Mutations in a nanobody designed against a helix-turn-helix protein

The target is a helix-turn-helix domain-containing protein from Enterobacterales.

Target sequence: MNNQLKAKISNHMTQVSIGEHLGISSQAVGKWLRKGVIPTKRIVPLCEILNWKVTPHEIDPSSYPNPTDGLPKQGA

Starting nanobody, numbered sequentially and not by an antibody scheme: QVQLVETGGGLVQPGGSLRLSCTASGFTFSESRMYWVRQAPGKGLEWLSGISDDGLITSYARSVKGRFTISRDNAKNTLYLQMNSLQPDDTAVYFCVKLEIYPAIRRRVEYWGQGTQVTVSS

Predicted starting complex, target first:
């Protein structure tokens, strides 16, 4: 995860707020951002609480190899 | 009201380059995530590249990574796709797409331009 992606996440929500929404400690969120690795199961929920300002592909292109992978489905 | 107009397509030889432009109007371009999508003759849609609202975060499909570069100029309401090392299988109609997500219903809505033809042939 590059520094611009980390900055975009942090500018939208604090680590404390992310932790509260996901039911985990702010320290765990801080570790994700410092190491640039987010557990695969947390990626879509994180994008949802960030109001899709970042996408699953941008966070983890290995797990989400296409640019729209993990996004909500096309609506009617 | 959303309008997306692609330009810059054409005929190019294999190994050549083209730069596509998409001029946007009818929405706040600087707050919108944008994509390039293509459709080759008789094939499905391929989502090639995306760019964040501020232009700092970009993404690419494996088929084009390293050859294509997405960019935007928010002051000009314009999205770009620089295409290098073009090959015949890059022949397609290329579309500019605005993607809007409605979290309450967990759905996305796509606004599409008319497309611009790119033909790679000797």

All structures and outcomes here are computed predictions, untested by experiment.

The first variant puts methionine in place of the binder's Tyr35, glutamine in place of Leu56 and arginine in place of Ile57, and is predicted to be far worse. Tyr35 had rested against target Pro67 and Thr68, and Ile57 against target Leu5, Lys8 and Glu58. No reliable pose emerges, but losing the ring and placing a positive charge near Lys8 are plausible causes. The starting design remains the baseline.

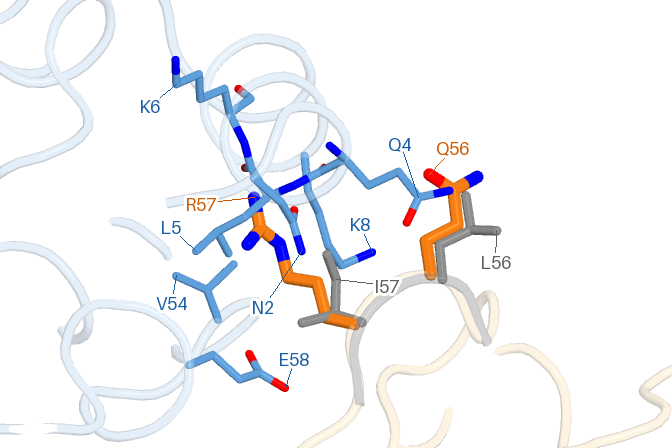
Arg57 and Gln56 overlaid on the baseline pose near target Gln4, Leu5 and Lys8, with old side chains gray, new ones orange and the target blue. The close-ups each come from a single predicted structure, whose polar contacts are dashed; some don't hold up in repeat predictions, and the text doesn't count them.

With tryptophan in place of Asp53, glutamine in place of Arg107 and serine in place of Glu110, the modelled hold is much looser. Neutral tryptophan cannot keep the aspartate's salt bridges to target Lys8 and Lys53, the likeliest cost. Serine loses a hydrogen bond to target Gln74, while glutamine still contacts target Gly75.

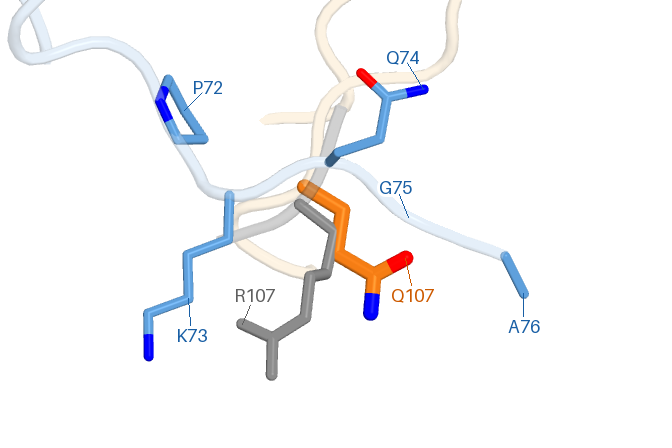
Glutamine in place of Arg107, near target Gln74 and Gly75.

Introducing proline in place of Arg33 and isoleucine in place of Ser59 greatly decreases predicted affinity. Arg33, in CDR1, had engaged three target residues: Glu58 by a salt bridge, Lys53 by a hydrogen bond to its backbone, and Thr55 by packing. Proline keeps none of these, and binder Asp54 loses its bridge to target Lys8. Added packing from Ile59 evidently does not compensate.

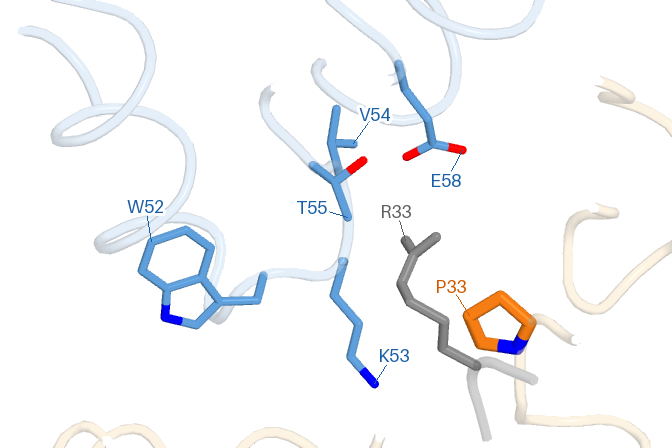
Proline in place of Arg33, near target Lys53, Thr55 and Glu58.

Glycine in place of Ser59, histidine in place of Arg106 and asparagine in place of Arg107 together improve predicted affinity. In CDR3, Asn107 adds a hydrogen bond to the backbone of target Gly75, and elsewhere the backbone of binder Tyr60 gains one to target His57. These may outweigh the reduced packing at position 59 and the lost salt bridge from Arg106 to target Glu48. All three mutations enter the baseline.

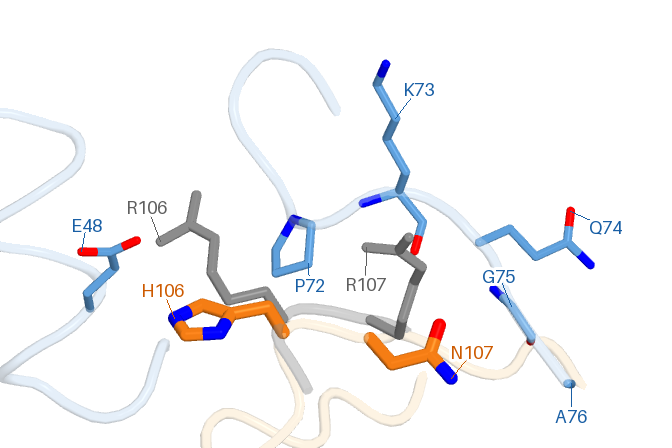
Asn107 and His106 replacing arginines, near target Glu48, Lys73 and Gly75.

For phenylalanine in place of Leu56 and lysine in place of Arg108, the prediction is far worse than for this baseline. Position 56 still contacts target Gln4. Arg108 had lain along target Pro72 to Gln74, pairing backbones with Lys73 and Gly75, whereas lysine shifts toward target Thr68 and Leu71 and loses the pairing. Positive charge alone seems insufficient here.

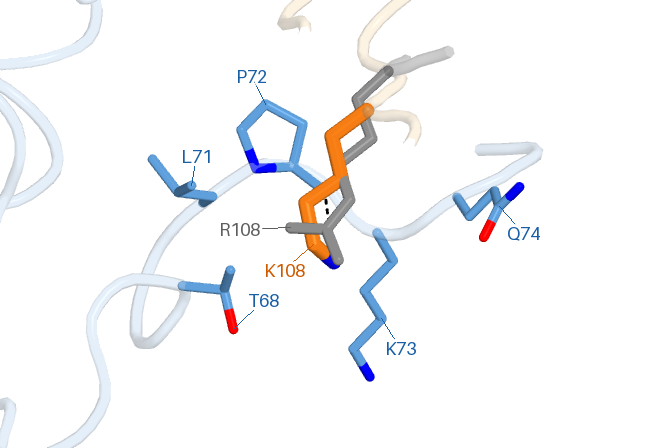
Lysine in place of Arg108, near target Thr68, Leu71 and Pro72.

The next variant has glutamine in place of Arg33, isoleucine in place of Thr58 and threonine in place of Arg108. Its computed hold is much looser. Uncharged Gln33 only grazes the arginine's former partners, and Thr108 bonds to the backbone of target Pro72 instead of Lys73 and Gly75. Binder Tyr60 also loses its hydrogen bond.

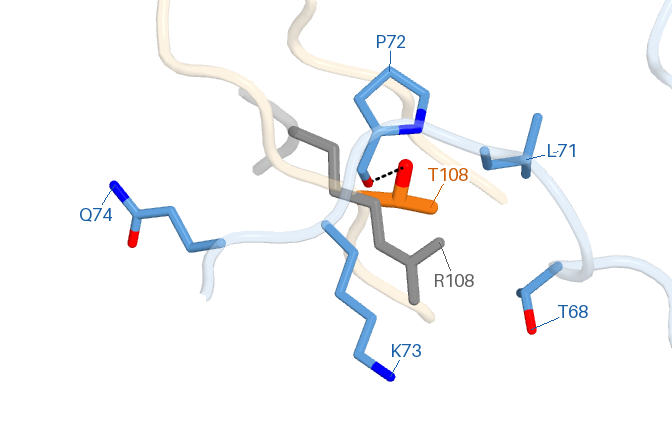
Threonine in place of Arg108, near target Leu71, Pro72 and Lys73.

Putting tyrosine in place of Asp54 and threonine in place of Gly59 sharply lowers expected affinity. Threonine gains a hydrogen bond to target His57, but tyrosine forfeits the salt bridge to target Lys8, which now lies near the like charge of binder Arg33. Binder Asp53 also loses its bridge to target Lys53, suggesting wider disruption of charge pairing.

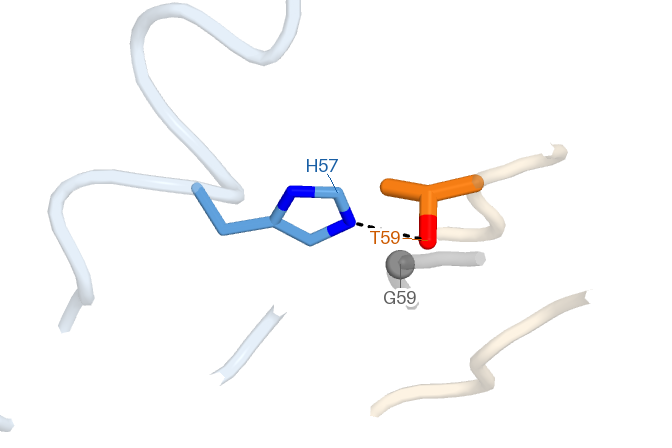
Threonine in place of Gly59, beside target His57.

Lysine in place of Tyr35, leucine in place of Gly59 and valine in place of Arg108 greatly weaken predicted affinity. The pose is uncertain, so lost packing against the target loop from Pro67 to Gln74, previously supplied by Tyr35 and Arg108, is only an inferred cause.

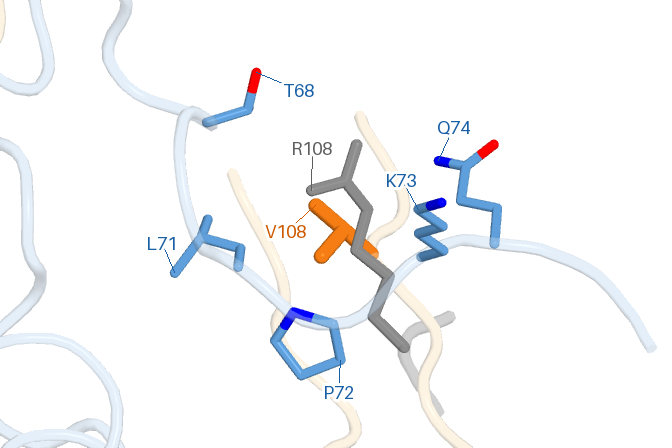
Valine in place of Arg108, with target Pro72, Lys73 and Gln74.

A variant with asparagine in place of Ser52 and aspartate in place of Asn107 is predicted to be far worse. Ser52 had only brushed target Lys8 and Glu58, and asparagine may crowd that site. Aspartate cannot donate a side-chain hydrogen bond to target Gly75. With no dependable pose, both explanations are tentative.

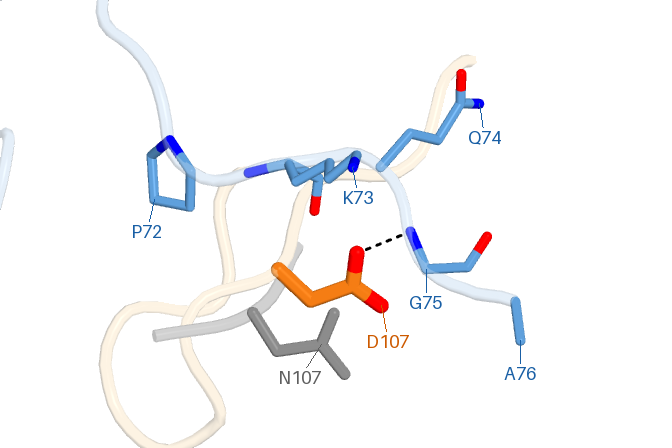
Aspartate in place of Asn107, with target Gln74, Gly75 and Ala76.

With valine in place of Ile57 and alanine in place of Glu110, the modelled hold is tighter. The smaller valine keeps its packing against target Leu5 and Glu58 but leaves Gln4, and alanine gives up the hydrogen bond to target Gln74. Binder Ile101 takes over from Leu99 against target Leu71. These contacts do not readily explain the gain. Both mutations join the baseline.

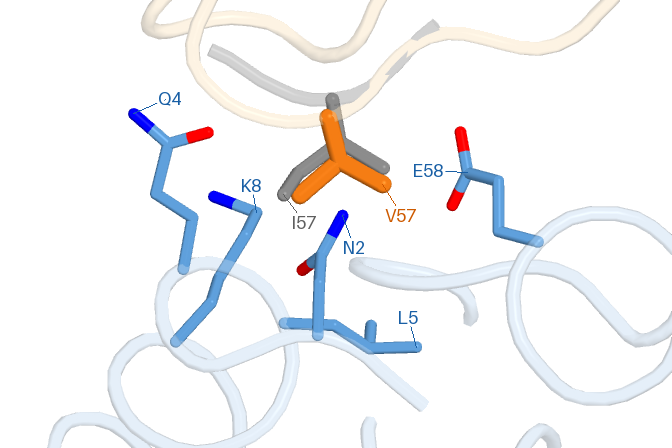
Valine in place of Ile57, near target Gln4, Leu5 and Glu58.

Introducing isoleucine in place of Asp54, glutamate in place of Gly59 and methionine in place of Ile101 greatly decreases computed affinity. No trustworthy pose results. Target Lys8 loses an acidic partner, and flexible methionine may fit target Trp52, Leu71 and Pro72 less well than branched isoleucine does.

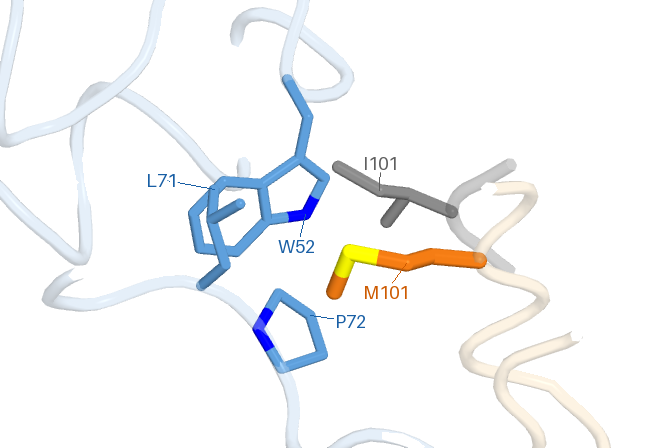
Methionine in place of Ile101, overlaid on the baseline pose near target Trp52, Leu71 and Pro72.

Glutamate in place of Arg33, with histidine in place of both Tyr35 and Arg108, severely weakens expected affinity. The binder cannot be placed reliably. Three well-engaged side chains change at once, and the reversed charge at position 33 would probably repel target Glu58.

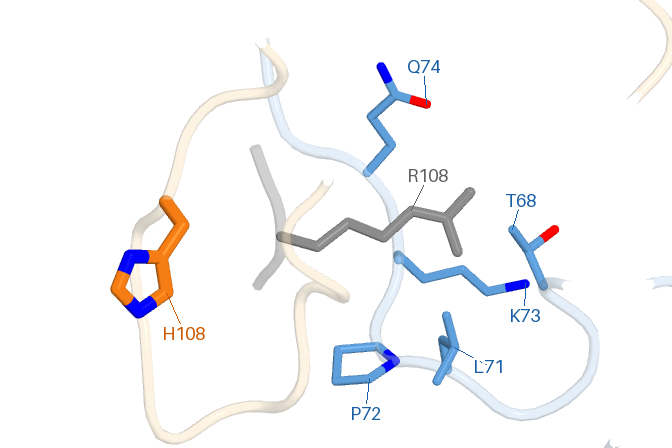
Histidine in place of Arg108, overlaid on the baseline pose near target Pro72 to Gln74.

For glutamine in place of Arg33, leucine in place of Asp53 and arginine in place of Ile101, the prediction is far worse. The mutations remove salt-bridge partners of target Glu58, Lys8 and Lys53, and would bring a charge to the nonpolar patch at target Trp52. Any of these could account for the lack of a settled pose.

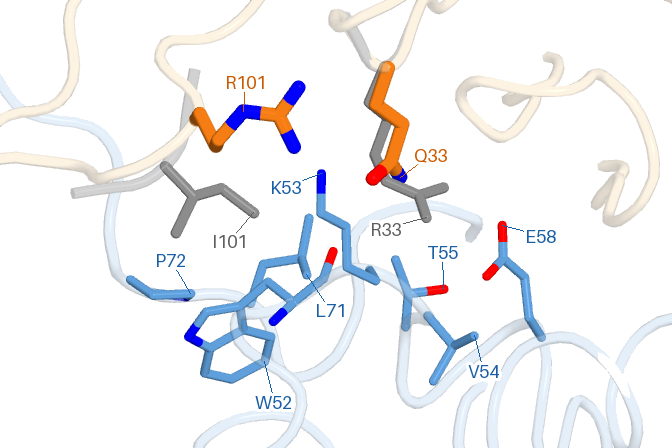
Gln33 and Arg101 overlaid on the baseline pose near target Trp52, Glu58 and Leu71.

Another variant carries asparagine in place of Asp53 and serine in place of Asp54. Its predicted hold is much looser, with no reliable pose. Both replacements remain small and polar, which suggests that target Lys8 and Lys53 need negative charge from this part of CDR2 and that hydrogen bonding alone cannot substitute.

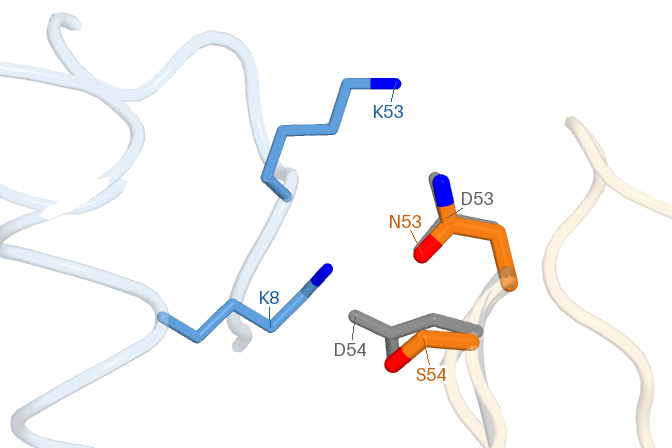
Asn53 and Ser54 overlaid on the baseline pose near target Lys8 and Lys53.

Putting tyrosine in place of both Arg33 and Arg108 sharply lowers modelled affinity. The new contacts are uncertain, but a rigid, neutral ring cannot form the salt bridge to target Glu58 and may follow the target's Pro72 to Gly75 stretch poorly.

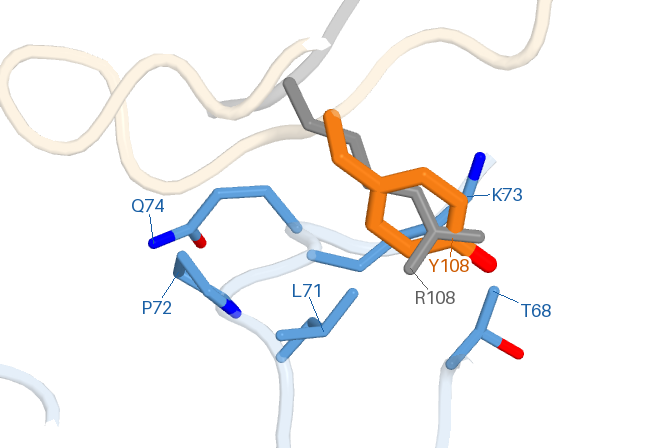
Tyrosine in place of Arg108, with target Pro72, Lys73 and Gln74.

Threonine in place of Val57, aspartate in place of Glu100 and alanine in place of Arg108 greatly weaken predicted affinity and leave the pose unresolved. Glu100 had no lasting target contact, so the likelier costs are the lost arginine packing and a polar hydroxyl facing target Leu5.

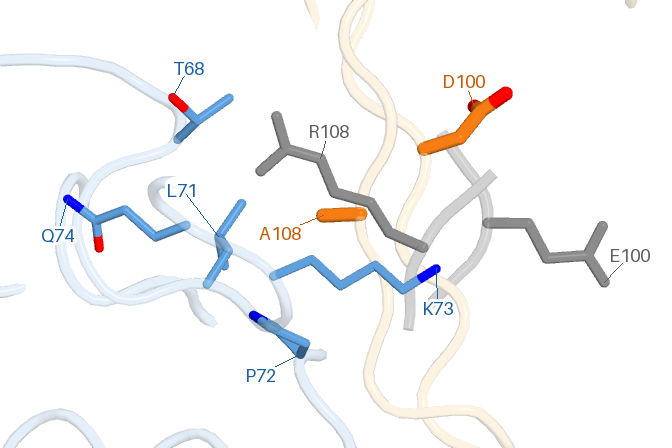
Ala108 and Asp100 replacing arginine and glutamate, with target Leu71 to Gln74.

The variant with histidine in place of Tyr35 and serine in place of Ala110 is predicted to be far worse, and has no dependable pose. Ala110 had only skimmed target Gln74. Suspicion therefore falls on the smaller, more polar histidine, which may cover target Pro67 and Thr68 poorly.

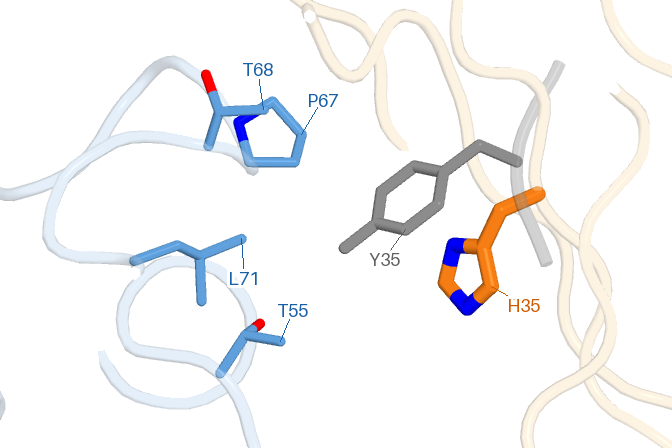
Histidine in place of Tyr35, with target Pro67 and Thr68.

With glutamate in place of Arg33, arginine in place of Val57 and methionine in place of His106, the computed hold is much looser. No clear pose is found. His106 had made only glancing contacts, so repulsion from target Glu58 and crowding at target Leu5 are the more plausible causes.

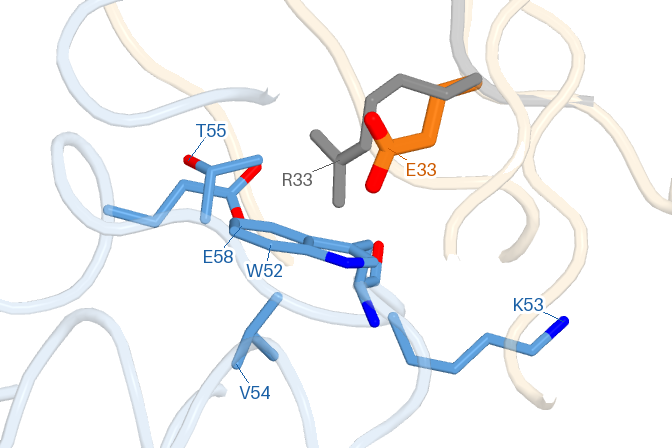
Glutamate in place of Arg33, overlaid on the baseline pose near target Lys53, Thr55 and Glu58.

Introducing arginine in place of His106, glutamate in place of Asn107 and alanine in place of Arg108 greatly decreases predicted affinity. The restored Arg106 does not regain its bridge to target Glu48, and Glu107 loses the hydrogen bond to target Gly75. Ala108 keeps the backbone pairing but not the packing along target Pro72 to Gln74, suggesting that pairing alone is not enough.

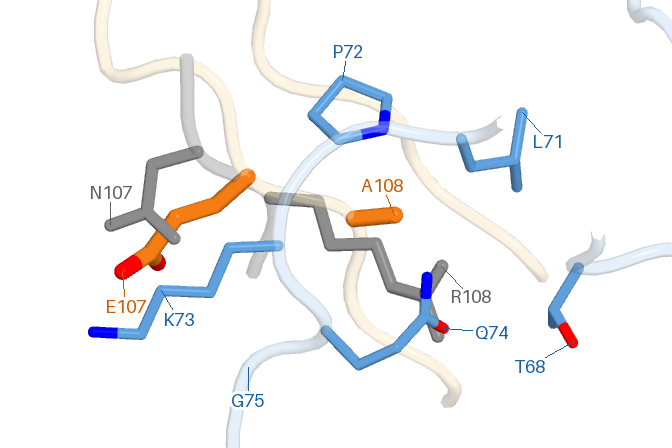
Ala108 and Glu107 replacing arginine and asparagine, near target Leu71 to Gly75.

The best design by prediction is the baseline carrying Val57, Gly59, His106, Asn107 and Ala110, whose interface is modelled with confidence.

Final sequence: QVQLVETGGGLVQPGGSLRLSCTASGFTFSESRMYWVRQAPGKGLEWLSGISDDGLVTGYARSVKGRFTISRDNAKNTLYLQMNSLQPDDTAVYFCVKLEIYPAIHNRVAYWGQGTQVTVSS

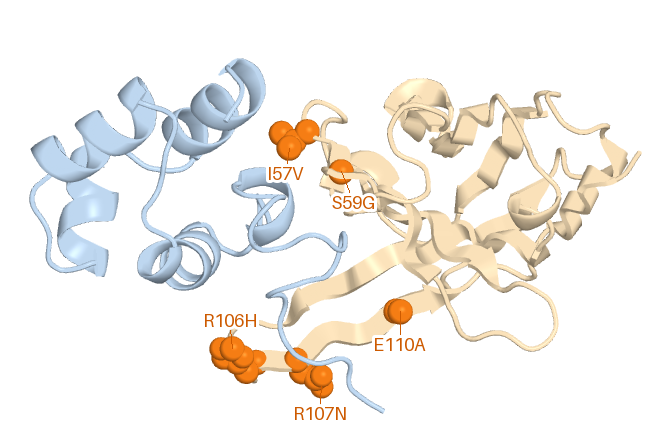
The final complex, with the target pale blue, the binder pale orange and the side chains that differ from the start as orange spheres.

The predictions favor a binder that matches the target's charges, with arginine at position 33 for target Glu58 and aspartates at 53 and 54 for target Lys8 and Lys53. For packing, they favor tyrosine at 35 against target Pro67 and Thr68, a compact hydrophobic residue at 57 against target Leu5, and isoleucine at 101 against target Trp52, Leu71 and Pro72. Along target Pro72 to Gly75, they favor asparagine at 107 for hydrogen bonding and arginine at 108 for both packing and backbone pairing.

Small residues are accepted at binder positions 59 and 110, and the salt bridge from 106 appears dispensable. The predictions argue against neutralizing or reversing the central charges, putting charge on the nonpolar contacts, and replacing Tyr35 or Arg108 even with similar residues. Because every variant combines mutations, each preference at a single position remains an inference.